Biochemist: The target is a thioredoxin family protein, or possibly one domain of it, from a Candidatus Bathyarchaeota archaeon.

Target sequence: MSALKVEVIGVNPPCPRCKKTEENARKAAKRLIAEGHQVEVTKLDVTAEETISRFGVVMSPAVAVNGVVRIMGKLPDPGVIERILRKELPVG

The starting design, a 90-residue minibinder: SSSSDEFDFSGDSEENVIAFRNEIAKELGKKFKKVFKKKKFNKEVKKELEDFAKKVAKKAGKKYGISKKNIKKAQKGFASTARLIVDKYS

Co-folded model of the target and the binder:
């Protein structure tokens, strides 16, 4: 069972929208973890050279799942993030 | 846009919208990579990158069949982000 990699991409220091996006991503991850899935959540700086090298120039806040940016330029509810994570599960 | 929804998916697939935005991000990233090599962050480069972001968003929008409304949102958002990055490294 492979881990879903969730990367929350935002400004640093975090704005309220960036903070809330990370909170919501962790809520969605927690639900999947409670069901026995492996989910890792990390943060990236949207303006960092390393972030730009990996993802390009993305609109913040952004959420990447398994290296693909799925949400960009909006504050997603936990349910929106959860739906995306479930679509990336091996069986779905 | 006053809607609580961020993008109009009417007539557009979710996967096409994702591909559209990611293509713009990557193309703009390639352009930024060249700027990082030159280490020249000035007003002229800022305008060039903003204009490039808008051009790429229009081209990607046509490629993926994205609505004009979402193309304009992407143009504004990516140009804004390009400006933010140039300002940081100026």
């Amino acid at each position: 069972m492979s881990a879903l990699k969730v990367e929350v991409i935002g400004v640093n220091p975090p704005c309220p929208r960036c903070k809330k996006t990370e909170e919501n991503a962790r809520k969605a991850a927690k639900r999947l973890i409670a069901e026995g899935h492996q989910v890792e959540v990390t943060k990236l700086d949207v303006t960092a050279e390393e972030t730009i090298s990996r993802f390009g120039v993305v609109m913040s806040p952004a959420v990447a799942v398994n290296g693909v940016v799925r949400i960009m330029g909006k504050l997603p509810d936990p349910g929106v993030i959860e739906r995306i994570l479930r679509k990336e599960l091996p069986v779905g | 846009s006053s809607s609580s929804d961020e993008f109009d998916f009417s007539g557009d697939s979710e996967e096409n919208v994702i591909a559209f935005r990611n293509e713009i991000a990557k193309e703009l990233g390639k352009k930024f990579k060249k700027v990082f090599k030159k280490k020249k962050f000035n007003k002229e480069v800022k305008k060039e990158l903003e204009d490039f972001a808008k051009k790429v968003a229009k081209k990607a929008g046509k490629k993926y069949g994205i609505s004009k409304k979402n193309i304009k949102k992407a143009q504004k958002g990516f140009a804004s982000t390009a400006r933010l990055i140039v300002d940081k490294y100026s």

Where does it sit?

Structural biologist: Mainly on a largely hydrophobic target surface that includes loop residues Val57 to Met59, strand residues Val69 to Met72, Thr47 and Ile52. All the structures and binding outcomes here are predicted, not measured.

Biochemist: The first round is K54R. What does it do?

Structural biologist: Lys54, in the binder's third helix, has no stable contact with the target. Predicted affinity is about unchanged, and the starting design stays. Arginine keeps the positive charge and likewise finds no partner.

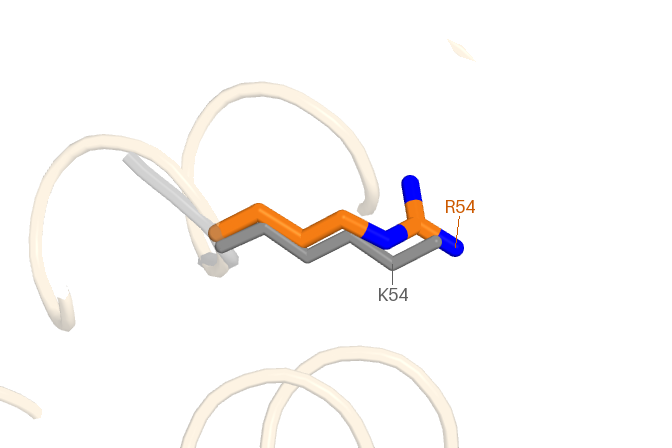
K54R, with no target residue near enough to draw; close-ups show old side chains in gray, new ones in orange and target residues in blue. Dashes in these pictures mark polar contacts in a single prediction; a bond that most other predictions lack is treated as absent in the text.

Biochemist: What about F78K/Y89V?

Structural biologist: Both are in the binder's fourth helix, where Phe78 rests against target Met59 and Met72, and Tyr89 hydrogen-bonds to the backbone of target Thr47. Predicted affinity falls. Lys78 hydrogen-bonds to the backbone of target Val57 but leaves the methionines, Val89 makes no lasting contact, and binder Phe32 and Phe36 lose their packing. Either substitution could be responsible.

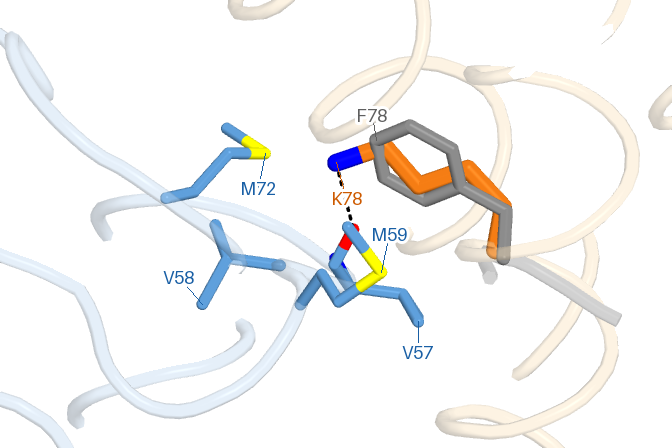
F78K beside target Val57, Val58, Met59 and Met72.

Biochemist: And the same lysine in F36I/F78K?

Structural biologist: Besides Phe78, this replaces Phe36 in the binder's second helix, which lies against target Glu49 and Ile52. The pair comes out behind in the prediction. Ile36 loses that contact, while Lys78 reaches target Met59 and the Val57 backbone but not Met72. A new hydrogen bond apparently cannot make up for the lost aromatic packing.

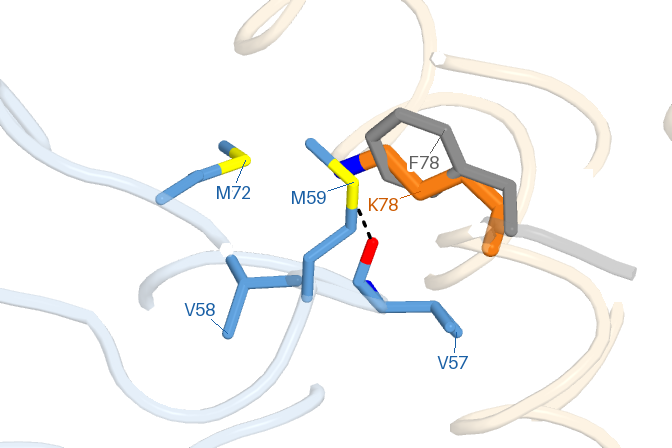
F78K with target Val57 to Met59 and Met72.

Biochemist: F36L/F78M keeps both positions hydrophobic. How does it fare?

Structural biologist: The same rings go, one from target Glu49 and Ile52, the other from the methionines. The change is computed to be unfavorable. Met78 fits against target Val58, Met59 and Met72, but Leu36 only grazes target Glu49, and binder Lys88 loses its salt bridge to target Asp45. Shape may matter as well as hydrophobicity.

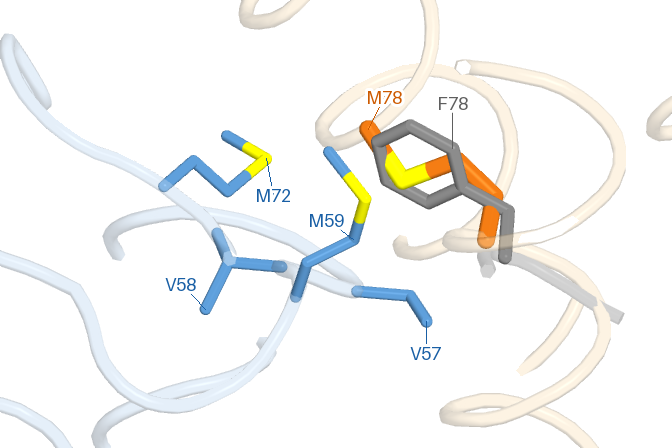
F78M among target Val57, Val58, Met59 and Met72.

Biochemist: What happens with N22A/F78P?

Structural biologist: Asn22, in the binder's second helix, hydrogen-bonds to the backbone of target Val69, and Phe78 covers the target methionines. Predicted affinity is lower. Alanine cannot form that bond, and Pro78 merely brushes target Val57. Proline may also strain the helix, though these effects cannot be separated.

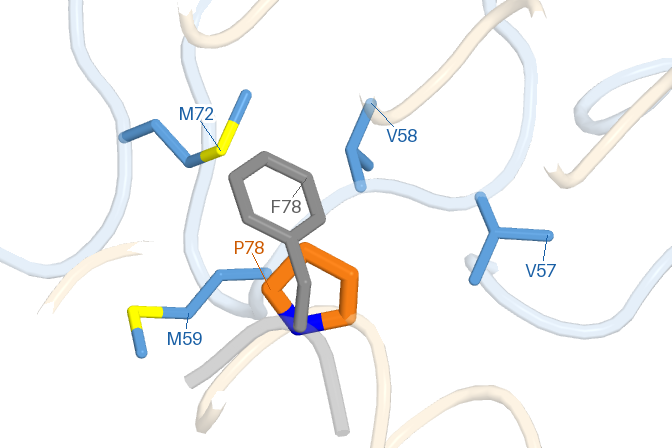
F78P near target Val57, Val58, Met59 and Met72.

Biochemist: And L28F alone?

Structural biologist: Leu28, in the binder's second helix, leans on target Val57. The substitution is predicted to be damaging. Phenylalanine still meets that valine, and binder Thr81 gains packing and a hydrogen bond with target Val58, so the contacts don't explain the result. Perhaps the ring crowds its neighbours.

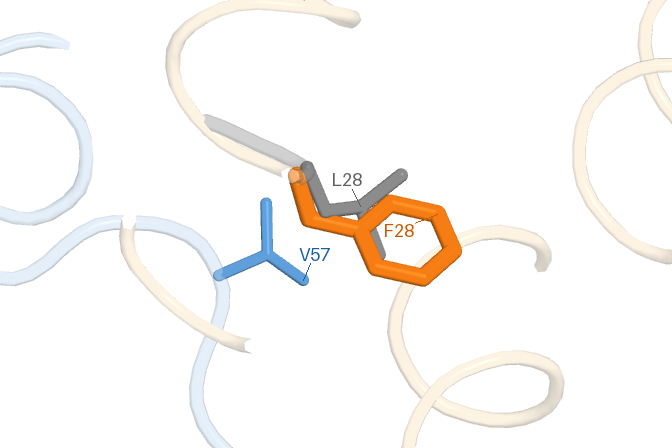
L28F beside target Val57.

Biochemist: What does F36V/F78Y do?

Structural biologist: Again binder Phe36 starts on target Glu49 and Ile52, and Phe78 on the methionines. Predicted affinity falls sharply. Tyr78 keeps the methionines and adds target Val57 and Val58, but Val36 loses touch, and binder Arg21 loses its bond to the backbone of target Met72. The small valine, a poorly accommodated tyrosine hydroxyl, or both could be the cause.

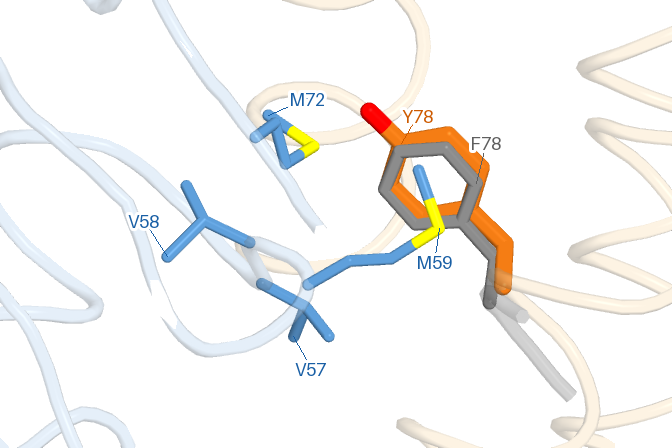
F78Y against target Val57, Val58, Met59 and Met72.

Biochemist: How about I18S/Y89M?

Structural biologist: Ile18, in the binder's second helix, lies along target Arg70, while Tyr89 bonds to the backbone of target Thr47. In the prediction, this design comes out behind. Ser18 makes no stable contact, and Met89 scarcely reaches the threonine. Lost hydrophobic bulk and the missing hydroxyl are both plausible costs, despite some new contacts elsewhere.

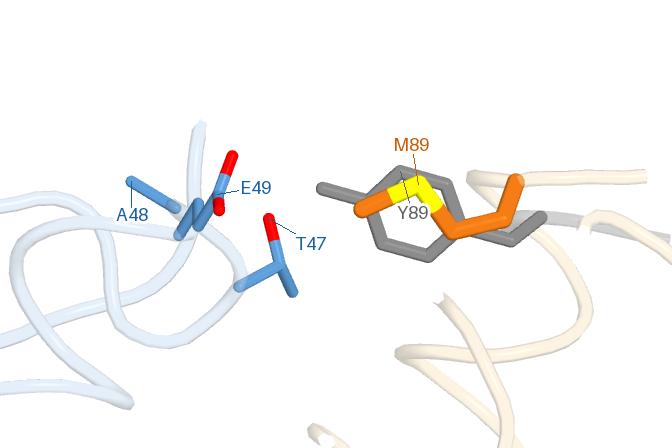
Y89M near target Thr47, Ala48 and Glu49.

Biochemist: The next round is R21I/G29K. Where do they sit?

Structural biologist: In the binder's second helix. Arg21 rests on target Met72 and hydrogen-bonds to its backbone and that of Arg70, while Gly29 skims target Ile52, Gly56 and Val57. The pair is predicted to be tolerated, without clear gain, so the starting design remains the best design so far. Ile21 keeps the packing but not the bonds, and Lys29 lies across target Ile52, Ser53 and Gly56, bonding to the Ser53 backbone. Gains and losses may cancel.

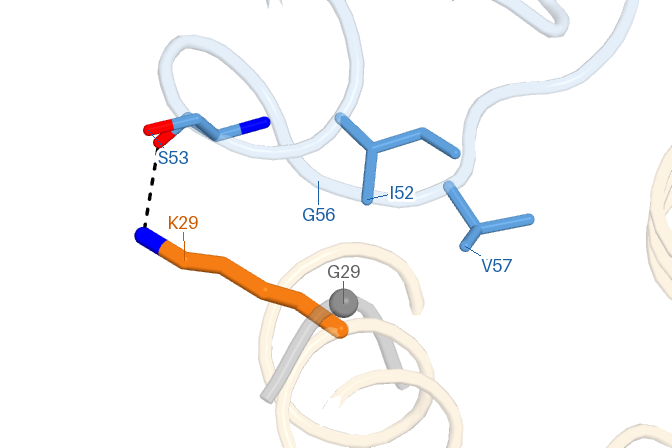
G29K with target Ile52, Ser53, Gly56 and Val57.

Biochemist: And F9M/N42D?

Structural biologist: Phe9 and Asn42 are in binder loops, neither in steady contact with the target. Predicted affinity rises, making this the best design so far, and both substitutions carry forward. Neither new residue engages the target steadily, so contacts offer no explanation. An effect on the binder's own shape is possible.

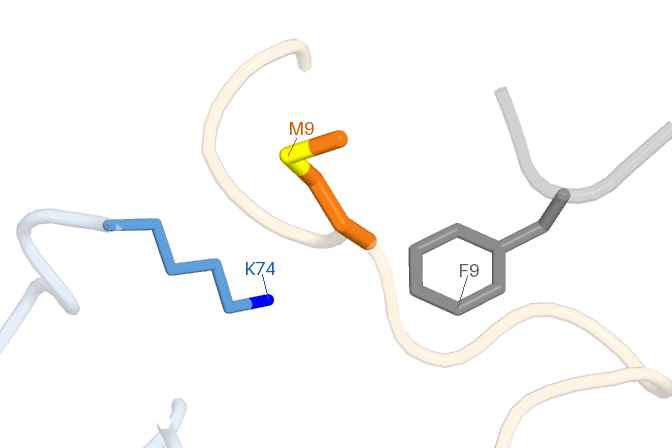
F9M near target Lys74, with the old binder overlaid on the new pose.

Biochemist: On that background, what does F20M do?

Structural biologist: Phe20, in the binder's second helix, has no lasting target contact. Predicted affinity is much lower. Methionine has none either, so the cause is probably indirect: the ring may support the fold that positions this helix.

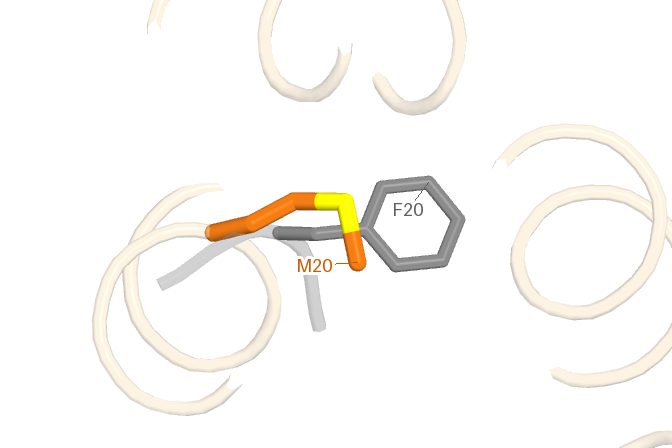
F20M, with no target residue close enough to show.

Biochemist: What about R21K?

Structural biologist: In the best design so far, binder Arg21 lies against target Met72 and bonds to its backbone. Lysine is predicted to be advantageous and is kept. It preserves those interactions, while binder Ile18 gains packing with target Val69, Arg70 and Ile71. The slimmer side chain may let the helix settle closer to that strand.

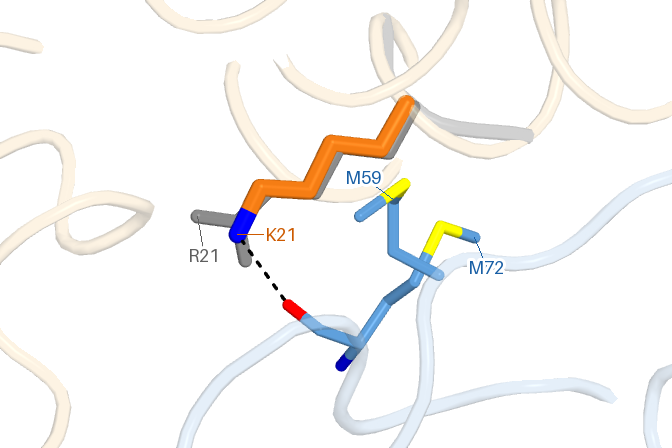
R21K beside target Met59 and Met72.

Biochemist: How does V56A/A82V fare?

Structural biologist: Binder Val56 is in the third helix and Ala82 in the fourth, and neither has a stable target contact. The pair comes out ahead in the prediction and joins the best design so far. The new residues also stay off the target, leaving the gain unexplained. One shrinks and one grows, which might adjust the binder's internal packing.

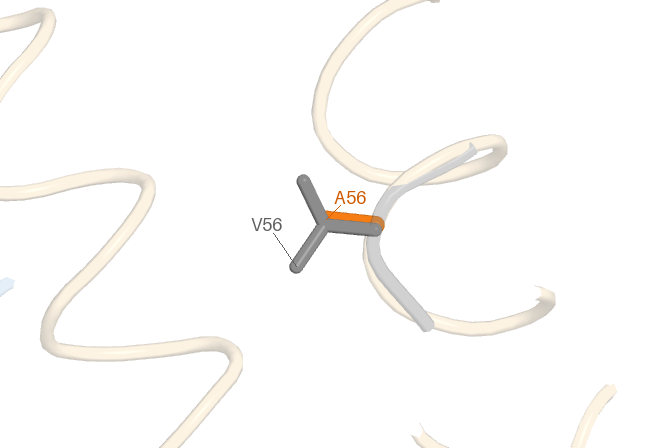
V56A, with no target residue within drawing range.

Biochemist: And A25V?

Structural biologist: Ala25, in the binder's second helix, nestles against target Gly56, Val57 and Val58, with a backbone-to-backbone hydrogen bond to Val57. The substitution is computed to be strongly unfavorable. Valine retains all that and adds target Met72, but binder Ile18 leaves target Arg70 and Ile71, and binder Lys21 leaves target Met59. The extra bulk probably wedges the helix away.

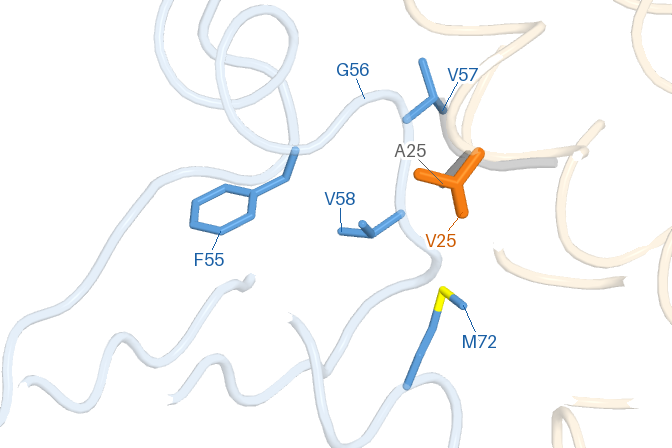
A25V against target Phe55 to Val58 and Met72.

Biochemist: What happens with I18V/A25K?

Structural biologist: Binder Ile18 rests on target Arg70 and Ile71, and Ala25 on the target loop around Val57. Predicted affinity falls steeply. Lys25 keeps the backbone bond, adds one to the backbone of target Phe55 and reaches target Val58, Val69 and Met72. However, Val18 loses contact, and binder Asn22 loses its bond to target Val69. Crowding at position 25 would fit again, though the shorter Val18 may contribute.

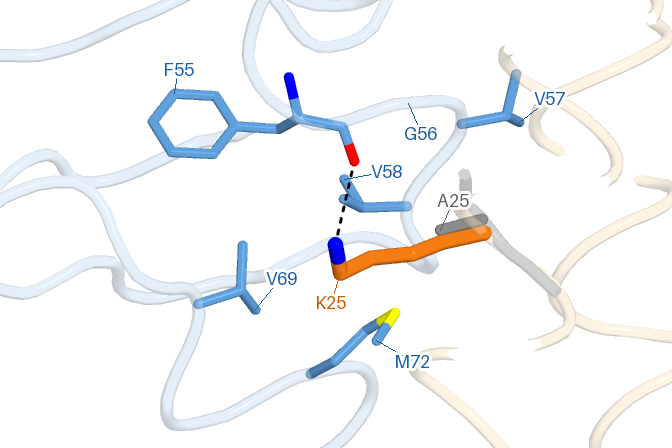
A25K with target Phe55 to Val58, Val69 and Met72.

Biochemist: And F78T by itself?

Structural biologist: Binder Phe78 still spans target Met59 and Met72. The substitution is predicted to be damaging. Threonine only grazes Met59, and binder Phe36, Leu84 and Lys88 lose some packing. This round isolates position 78, suggesting that its broad ring suits the flexible, nonpolar methionines better than a small polar group does.

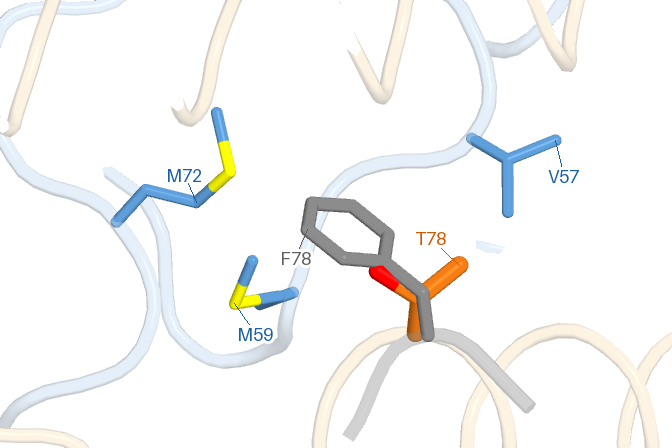
F78T near target Val57, Met59 and Met72.

Biochemist: Which design is best overall?

Structural biologist: The one carrying F9M/R21K/N42D/V56A/A82V, whose predicted affinity is far higher than the starting design's and whose interface is modelled with confidence.

Its sequence: SSSSDEFDMSGDSEENVIAFKNEIAKELGKKFKKVFKKKKFDKEVKKELEDFAKKAAKKAGKKYGISKKNIKKAQKGFASTVRLIVDKYS

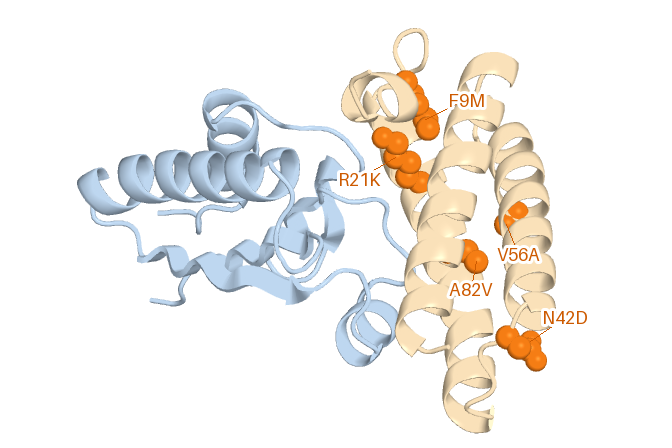
The final complex, with the target pale blue, the binder pale orange and side chains that differ from the start as orange spheres.

Biochemist: So what does this target want from a binder?

Structural biologist: The predictions favor close hydrophobic packing from the binder's second and fourth helices, edged by hydrogen bonds to the target backbone. That means a small Ala25 against the target loop, Phe78 over the methionines and, judging only from combined substitutions, Phe36 on target Ile52 and Ile18 along the strand. Binder Leu28, Phe32, Thr81 and Ile85 surround target Val57. Binder Lys21, Asn22 and Tyr89 supply hydrogen bonds, and Lys88 pairs with target Asp45.

The predictions disfavor more bulk at binder position 25, phenylalanine at 28 and every tested design lacking Phe78, even where contacts are added. Away from the interface, they favor keeping Phe20 and adopting F9M/N42D and V56A/A82V, possibly because the fold determines how well the contact residues fit.